# Mutating an antibody Fv against a DUF982 protein

The target is a DUF982 domain-containing protein from the Rhizobium/Agrobacterium group.

Target sequence: MSKTWDEPVIVGDHLFFSPHQASQFLRVYHANLERGRAHEAEGVLAAAIDGRVPPEVAREAFLQAVRLAQS

Starting design, numbered sequentially along each chain: VH: QVQLVQSGAEVKKPGSSVKVSCKASGGSIKNFPLSWVRQAPGQGLEWMGWIMLYFGETNYAQKFQGRVIITADESSNTAYMELNSLKSEDTAVYYCAKPAFDGSYTVNDNPDYGFDIWGQGTMVTVSS VL: DIVLTQTPLSLPVSLGDQASISCRSSQSLVTSRGNTYLHWYLQKPGQSPKLLIYKVSNRYSGVPDRFSGSGSGTDFTLKISRVEAEDLGVYFCSQPRFATQETFGAGTKLELK

Folding the sequences together gives this model.
């Protein structure tokens, strides 16, 4: 089981508990995100999945990417 | 508002299996995690697991690993909980429940995340 | 595993009384972001549980203001300022940590003397 965040994130209609879920979302929905920010977030998410960074670091990277796309 | 309607009461013998359904309306079960919680007569609540259909993920409480299977069918908007190798201790009311959302299309990084919508419950009685 | 211990398990009251229910967690429920995830549910006889208070002190929609929650870290309290007949039932505290280890207290039955 992949690591989960202490607190979930909601983006649109979806609830995210983990870097793995966020990574799945980004691979499918790149068109709605700034390309550079999405790529950076995917790298941090992959590192969190691999245990190389804390999951909470990836949470912030994911939030940054999706907030820019929606504002 | 989302509503959750469960299948009817069941009487089962030890060693058999039960499959309880939970049909959603007013929202798609793809869009939110759906949890199963049970309550033995006169006792407290016990979380069993959830399914997140959008991600194709399930998560089970350790106590139920190997005995519970949670599935969902998007086309019928229905989730299922199957409990195998039933024992008398499995006699309980089984609930499906969903967490609270803001209902916003925006980003929410501080969700309230409590079970705000519950099914009516399904009584499963295991007796010889 | 996080264990939630509720006291008392049974709380006899008269209508109009103030009621106070305690929930103690075996571990801190404060997240790495500084939020505290402790919820309260009410289950009336013959009904499904209903969300009452979320994240320690926030009343869910439609919950009367006579209900209040407080606490920090490991010690939490639900108070009812003036008990009404509709408030009778079993109160559960809950922690939804990581959605992979959700637990409930054993419950406190609020009942008439």
């Amino acid at each position: 089981m992949s690591k989960t965040w202490d607190e979930p994130v909601i983006v649109g209609d979806h609830l995210f508990f983990s870097p793995h879920q966020a990574s799945q979302f980004l691979r499918v929905y790149h068109a709605n995100l700034e390309r550079g920010r999405a790529h950076e977030a995917e790298g941090v998410l992959a590192a969190a999945i691999d245990g190389r960074v804390p999951p909470e670091v990836a949470r912030e990277a994911f939030l940054q990417a999706v907030r820019l796309a929606q504002s | 508002q989302v509503q959750l309607v469960q299948s009817g009461a069941e009487v089962k013998k030890p060693g058999s299996s039960v499959k309880v359904s939970c049909k959603a309306s007013g929202g798609s079960i793809k869009n939110f995690p759906l949890s199963w919680v049970r309550q033995a007569p006169g006792q407290g609540l016990e979380w069993m697991g959830w399914i997140m259909l959008y991600f194709g993920e399930t998560n089970y409480a350790q106590k139920f690993q190997g005995r519970v299977i949670i599935t969902a069918d998007e086309s019928s908007n229905t989730a299922y909980m199957e409990l195998n190798s039933l024992k008398s201790e499995d006699t309980a009311v089984y609930y499906c429940a969903k967490p609270a959302f803001d209902g916003s299309y925006t980003v929410n990084d501080n969700p309230d995340y409590g079970f705000d919508i519950w099914g009516q419950g399904t009584m499963v009685t295991v007796s010889s | 595993d996080i264990v939630l211990t509720q006291t008392p398990l049974s709380l006899p009251v008269s209508l109009g009384d103030q009621a106070s229910i305690s929930c103690r967690s075996s571990q801190s429920l404060v997240t790495s972001r500084g939020n505290t995830y402790l919820h309260w549910y009410l289950q009336k006889p013959g009904q499904s549980p209903k969300l009452l208070i979320y994240k320690v002190s926030n009343r869910y929609s439609g919950v009367p203001d006579r209900f209040s929650g407080s606490g920090s870290g490991t010690d939490f309290t639900l108070k009812i300022s003036r008990v009404e007949a509709e408030d009778l039932g079993v109160y559960f505290c809950s922690q939804p940590r990581f959605a992979t280890q959700e637990t409930f207290g054993a419950g406190t039955k609020l009942e008439l003397k």

Nothing here is measured in a lab: every structure and outcome is a computed prediction.

## VH F to D at position 55; VL Y to W at position 37

Do these mutations make the binder stick better to the target?

Prediction: No, they make binding worse. VH F55 in CDR-H2 rests against target F16, Q21 and Q24, and VL Y37 in CDR-L1 against target E7. The candidate has no reliable placement, so its contacts are unknown. Replacing a packed ring with a small acid is plausibly costly, but the bulkier tryptophan could also matter.

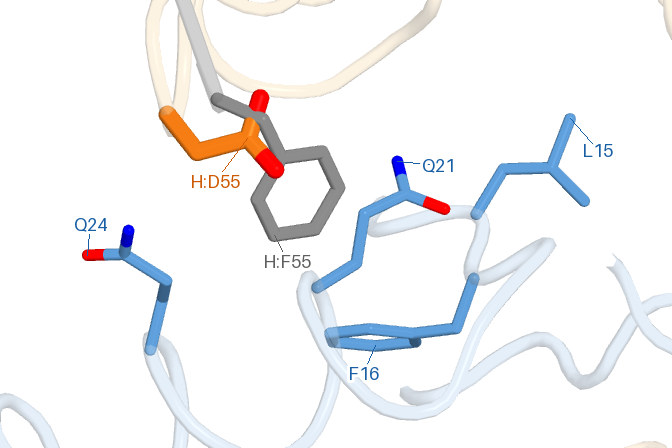
VH F to D at position 55, old side chain gray and new orange, with target L15, F16, Q21 and Q24 in blue. The close-ups each come from a single predicted structure, whose polar contacts are dashed; only those that persist from model to model count as bonds in the text.

## VL F to W at position 98 and A to L at position 99

Does enlarging these CDR-L3 residues hurt binding?

Prediction: No, binding is essentially unchanged. VL F98 only grazes target T4, and tryptophan finds no lasting contact. VL L99 meets target F17 as alanine does, so the added bulk reaches nothing new. The starting sequence remains the working design.

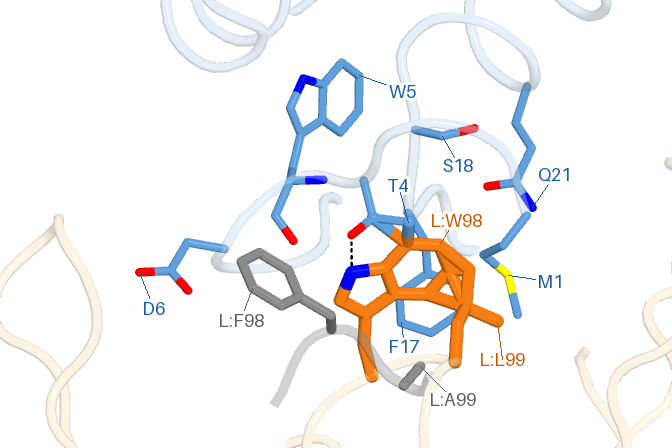
VL F to W at position 98 and A to L at position 99, near target T4 and F17.

## VH Y to F at position 54 and N to S at position 108

Does this candidate give the target a stronger partner than the working design?

Prediction: Yes, a stronger partner. In CDR-H2, VH F54 keeps tyrosine's contacts with target H14 and F25 and adds V28 and Y29, suggesting that this largely nonpolar patch prefers a ring without a hydroxyl. In CDR-H3, VH S108 retains the backbone hydrogen bond to target I10, while neighboring VH V107 gains target Q70. Neither mutation is tested alone, and both join the working design.

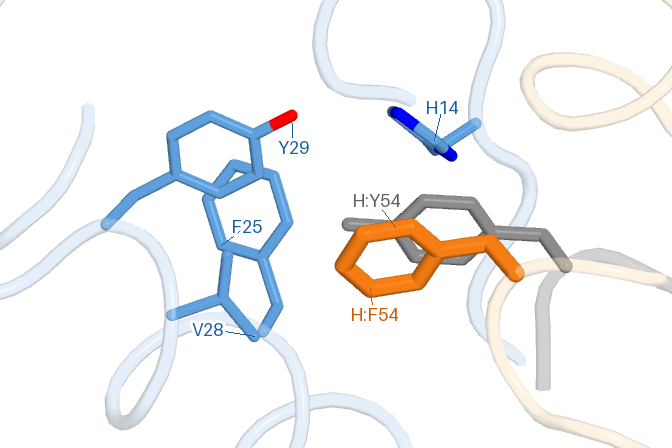
VH Y to F at position 54, with target H14, F25, V28 and Y29.

## VH D to N at position 109 and Y to R at position 113

Do these CDR-H3 mutations improve binding?

Prediction: No, they weaken it. The salt bridge from VH D109 to target R67 becomes a hydrogen bond from a neutral amide. At VH 113, tyrosine lies against target P8, whereas arginine meets F17. Lost charge pairing or lost proline packing could each explain the decline.

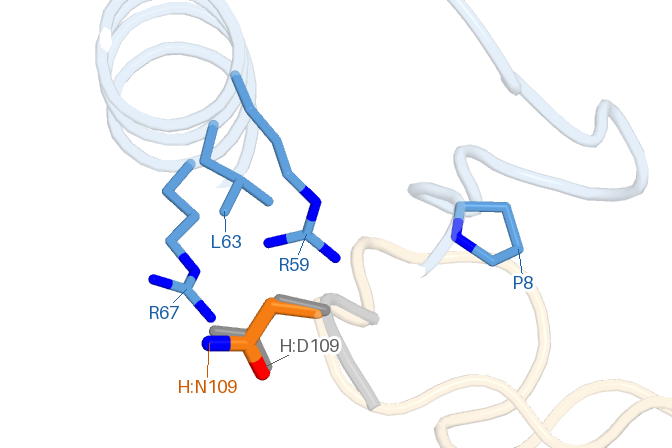
VH D to N at position 109, with target R59, L63 and R67.

## VH F to G at position 55, V to D at position 107 and D to E at position 109

Does this combination hurt binding?

Prediction: Yes, severely. VH G55 gives up the ring's packing against target F16, Q21 and Q24. VH V107 nestles among target V11, V66, R67 and Q70, where aspartate holds no stable contact. VH E109 preserves the salt bridge to target R67, so the two lost hydrophobic side chains are the likelier causes.

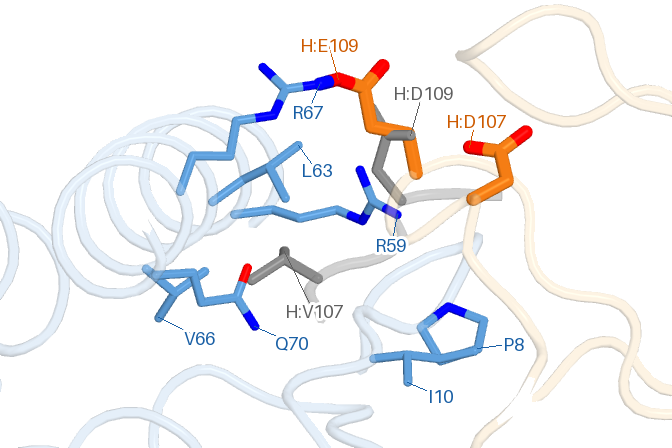
VH V to D at position 107 and D to E at position 109, with target L63, V66, R67 and Q70.

## VH E to S at position 57; VL R to G at position 33 and R to Y at position 97

Is this candidate a stronger partner than the working design?

Prediction: No, a far weaker one. VH E57 hydrogen-bonds to target Q21, VL R33 forms salt bridges with target E7 and E60, and VL R97 brushes target D6. Removing both arginines probably spoils the match to this acidic region, although the candidate's position is too uncertain to show new contacts.

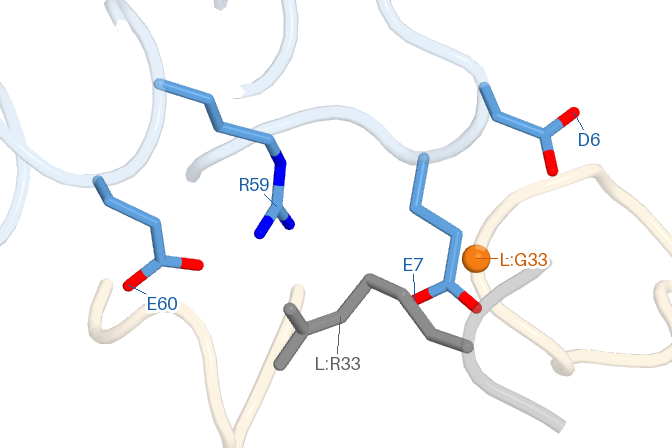
VL R to G at position 33, overlaid on the earlier design's pose, with target D6, E7, R59 and E60.

## VH T to G at position 106 and Y to L at position 113

Do these smaller CDR-H3 residues make the binder stick better?

Prediction: Yes, they improve binding. VH G106 keeps the backbone hydrogen bond to target G12, which needs no side chain. VH L113 holds target P8 and adds L15, and VH W50 gains contact with target F17. Leucine may fit this nonpolar surface better, or glycine may relax the loop. Both are carried forward.

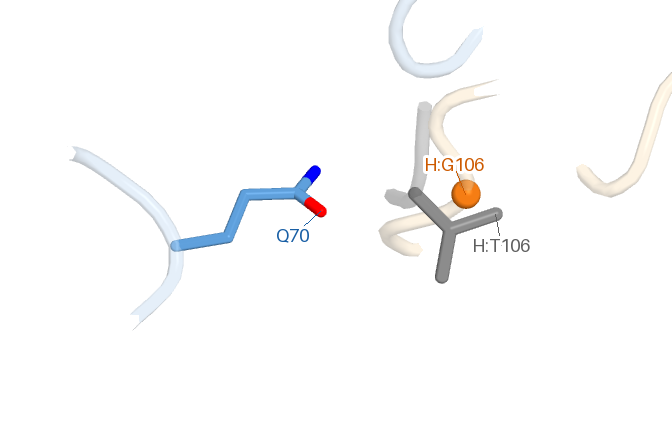
VH T to G at position 106, with target Q70.

## VH M to Q at position 52, F to G at position 101 and D to T at position 102

Do these mutations weaken binding?

Prediction: No, it is essentially unchanged. VH Q52 exchanges methionine's packing against target L15 and F17 for a hydrogen bond to the L15 backbone. VH G101 loses most of the ring's contact with target I10, D13, H14 and L15. Where aspartate only grazes target G12, VH T102 hydrogen-bonds to that backbone and leans on I10, perhaps offsetting the losses.

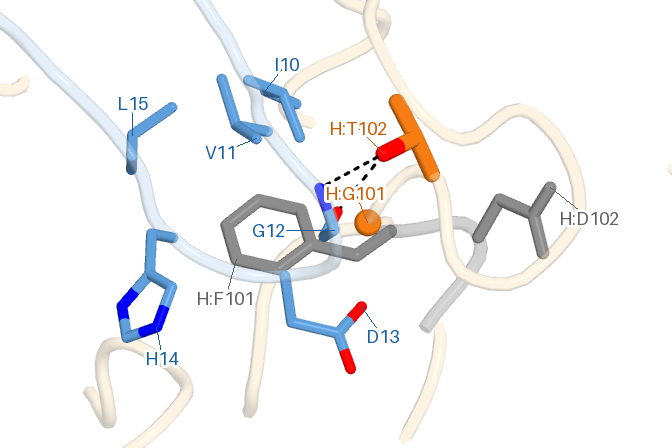
VH F to G at position 101 and D to T at position 102, with target I10 through L15.

## VH F to G at position 101 and D to T at position 102

With VH M52 retained, does this pair give the target a stronger partner?

Prediction: No, an equivalent one. Again the ring's packing gives way to threonine's contacts with target I10 and G12. Comparison with the previous candidate suggests that methionine and glutamine serve similarly at VH 52 in this setting. Neither candidate is kept.

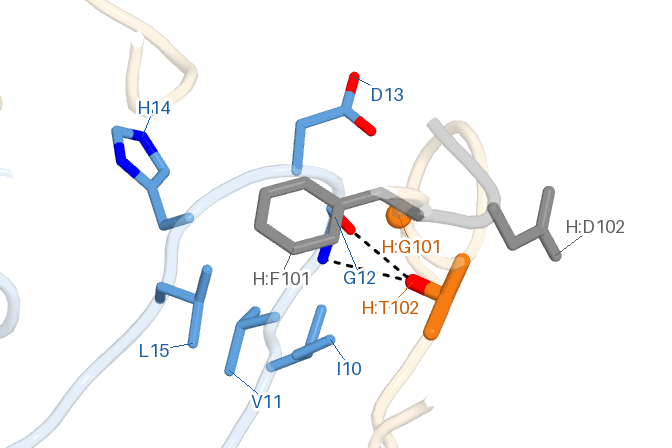
VH F to G at position 101 and D to T at position 102, beside target I10, G12, D13 and L15.

## VH A to S at position 100, V to R at position 107 and S to E at position 108

Does this more polar CDR-H3 stick better?

Prediction: No, it binds worse. VH E108 adds a salt bridge to target R67, but VH R107 loses all of valine's packing, and the bond from VH G106 to target G12 disappears. VH S100 loses only a faint touch on target I10. As with aspartate earlier, a charge seems ill suited to VH 107.

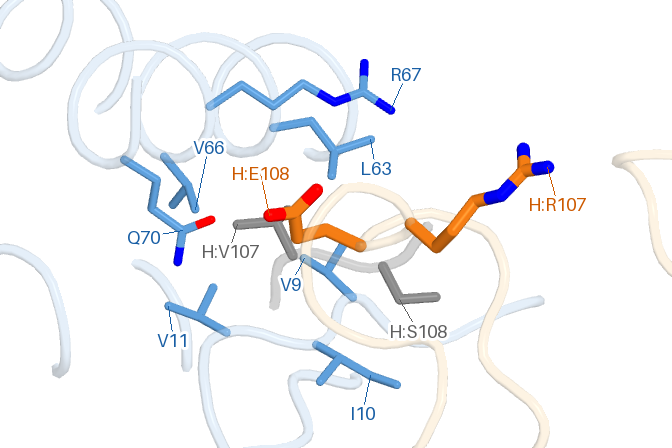
VH V to R at position 107 and S to E at position 108, with target I10, V11, V66 and R67.

## VH P to L at position 33 and D to T at position 102

Does this pair hurt binding?

Prediction: No, binding stays about level. VH P33 in CDR-H1 sits against target L15, which leucine only skims. VH T102 makes no lasting contact here, so its earlier bonds to target G12 may depend on glycine at VH 101. The working design stands.

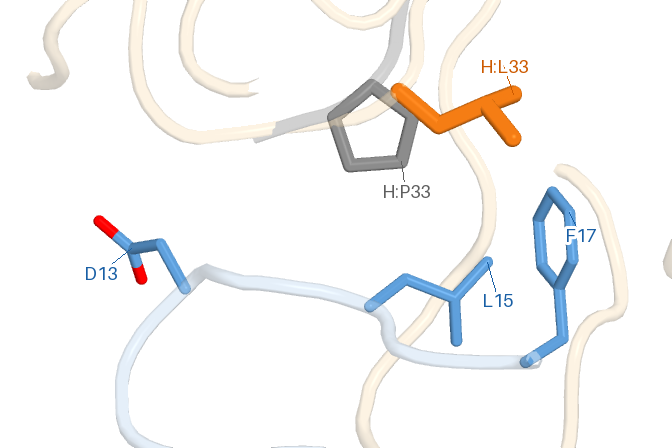
VH P to L at position 33, with target D13, L15 and F17.

## VH A to P at position 100; VL T to S at position 36

Does the target gain a stronger partner from these mutations?

Prediction: No, a comparable one. VH A100 scarcely reaches target I10, and proline has no consistent contact. Neither threonine nor serine at VL 36 engages the target steadily, so there is probably little to gain or lose.

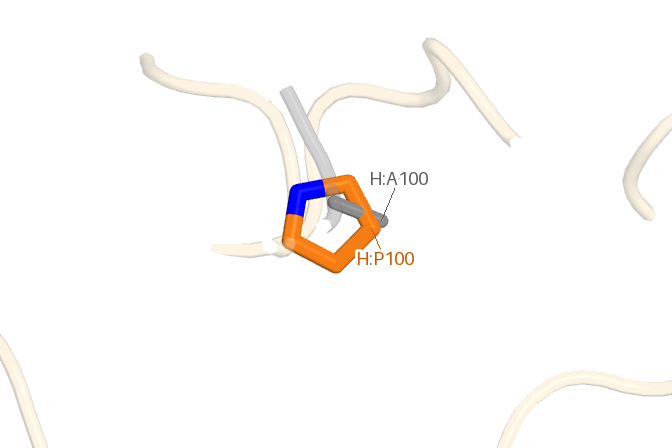
VH A to P at position 100, with no target residue close enough to draw.

## VH N to T at position 31 and L to M at position 113

Do these mutations tighten binding?

Prediction: No, they loosen it. VH T31 still lies against target D13 and H14 but lacks asparagine's hydrogen bond to H14. VH M113 meets target P8 and L15 just as leucine does. The missing bond may be responsible, though methionine's greater flexibility could also carry a cost.

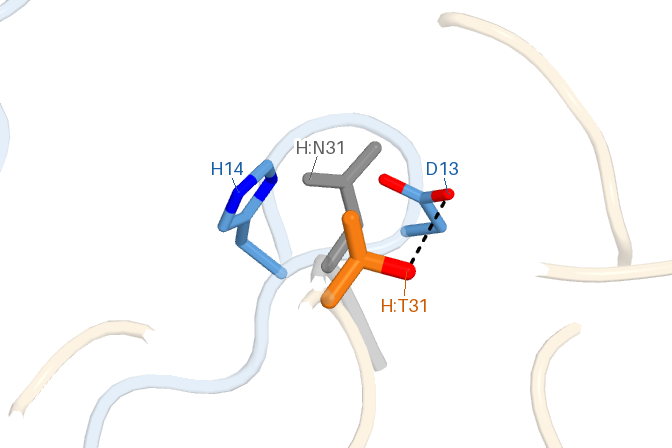
VH N to T at position 31, with target D13 and H14.

## VH P to L at position 33, L to D at position 53 and Y to G at position 105

Does this set, one mutation in each VH CDR, hurt binding?

Prediction: No, it helps. VH L33 touches target L15 less than proline does, and neither residue at VH 53 holds a target contact. VH G105 keeps tyrosine's backbone hydrogen bond to target Q70. VH D109 gains packing against target R67, but VH F101 and L113 lose target L15. These contacts do not readily explain the improvement, which may involve loop shape. All three mutations enter the working design.

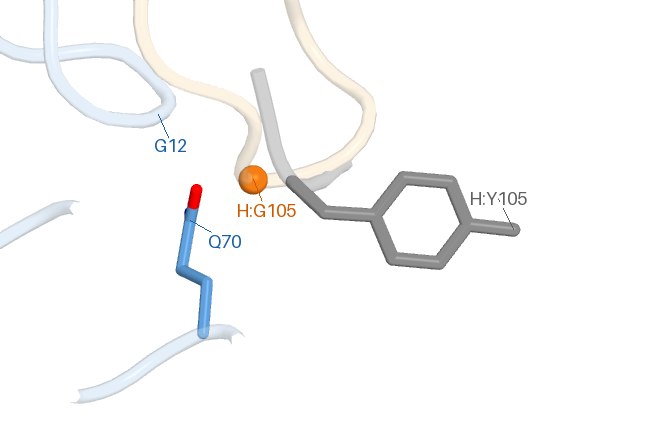
VH Y to G at position 105, with target G12 and Q70.

## VL S to A at position 32 and F to I at position 98

Is this candidate a stronger partner for the target?

Prediction: No, an equivalent one. VL A32 keeps the backbone bond to target D6 but loses serine's hydrogen bonds to D6 and E56. VL I98 retains target F17 while giving up L15. Those lost contacts appear dispensable, and the working design stays as it is.

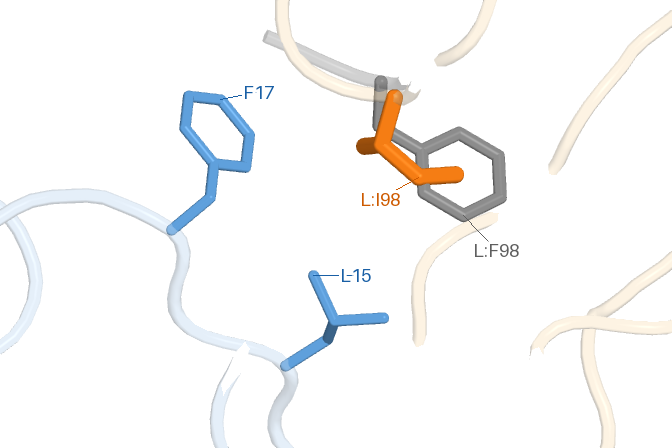
VL F to I at position 98, with target L15 and F17.

## VH M to T at position 52 and L to S at position 113; VL Y to R at position 37

Do these mutations make the binder stick better?

Prediction: No, they make binding far worse. VH M52 covers target F17, VH L113 covers target P8, and VL Y37 rests on target E7. Smaller polar residues may forfeit the hydrophobic packing, and arginine may be a poor substitute for the ring. With no dependable placement of the candidate, the cause remains uncertain.

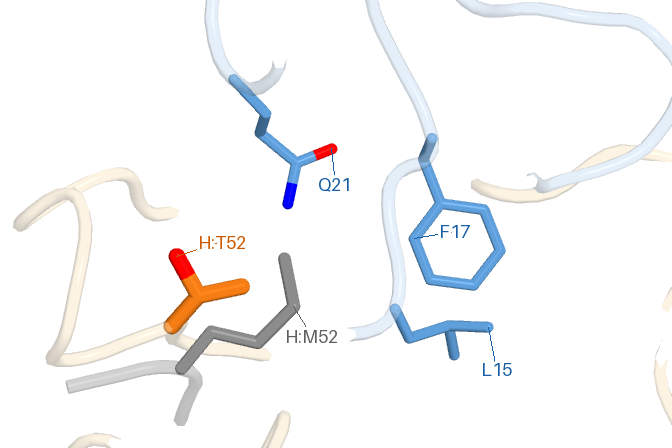
VH M to T at position 52, with target L15, F17 and Q21.

## The mutations carried forward

The best design is the candidate that introduces VH P to L at position 33, L to D at position 53 and Y to G at position 105. It inherits VH F54, G106, S108 and L113, and VL is unchanged. It is predicted to bind far better than the start, with moderate confidence in the modelled interface.

Final design: VH: QVQLVQSGAEVKKPGSSVKVSCKASGGSIKNFLLSWVRQAPGQGLEWMGWIMDFFGETNYAQKFQGRVIITADESSNTAYMELNSLKSEDTAVYYCAKPAFDGSGGVSDNPDLGFDIWGQGTMVTVSS VL: DIVLTQTPLSLPVSLGDQASISCRSSQSLVTSRGNTYLHWYLQKPGQSPKLLIYKVSNRYSGVPDRFSGSGSGTDFTLKISRVEAEDLGVYFCSQPRFATQETFGAGTKLELK

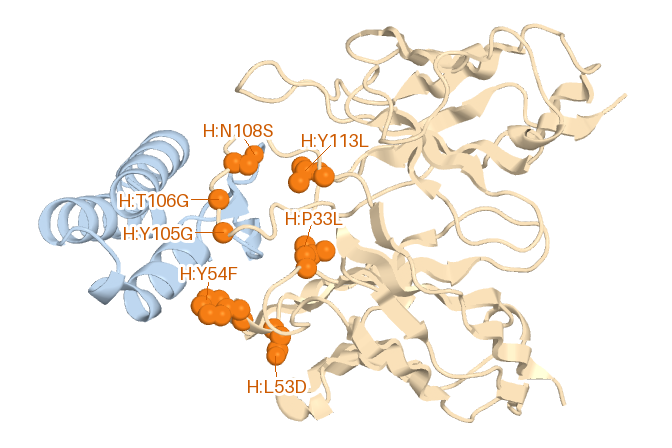
The final complex, target pale blue and binder pale orange, with side chains that differ from the start as orange spheres.

## What this target wants from a binder

The predictions favor a CDR-H3 that pairs its backbone with target G12 and I10, for which small residues at VH 106 and 108 suffice. They favor hydrophobic packing as well: valine at VH 107 against target V11 and V66, leucine at VH 113 against target P8, and phenylalanines at VH 54 and 55 along the target helix bearing Q21 to Y29.

The favored polar contacts are an acid at VH 109 facing target R67, and hydrogen bonds from VH E57 to target Q21 and from CDR-L1 to target D6 and E7. VL R33 adds a complementary charge there, and VL Y37 an aromatic surface.

Because the mutations come in groups, each warning is an inference. The predictions argue against charging VH 107, removing the ring at VH 55, neutralizing VH 109, putting arginine or serine at VH 113, or replacing VL R33 or Y37. Extra bulk in CDR-L3 brings no predicted gain.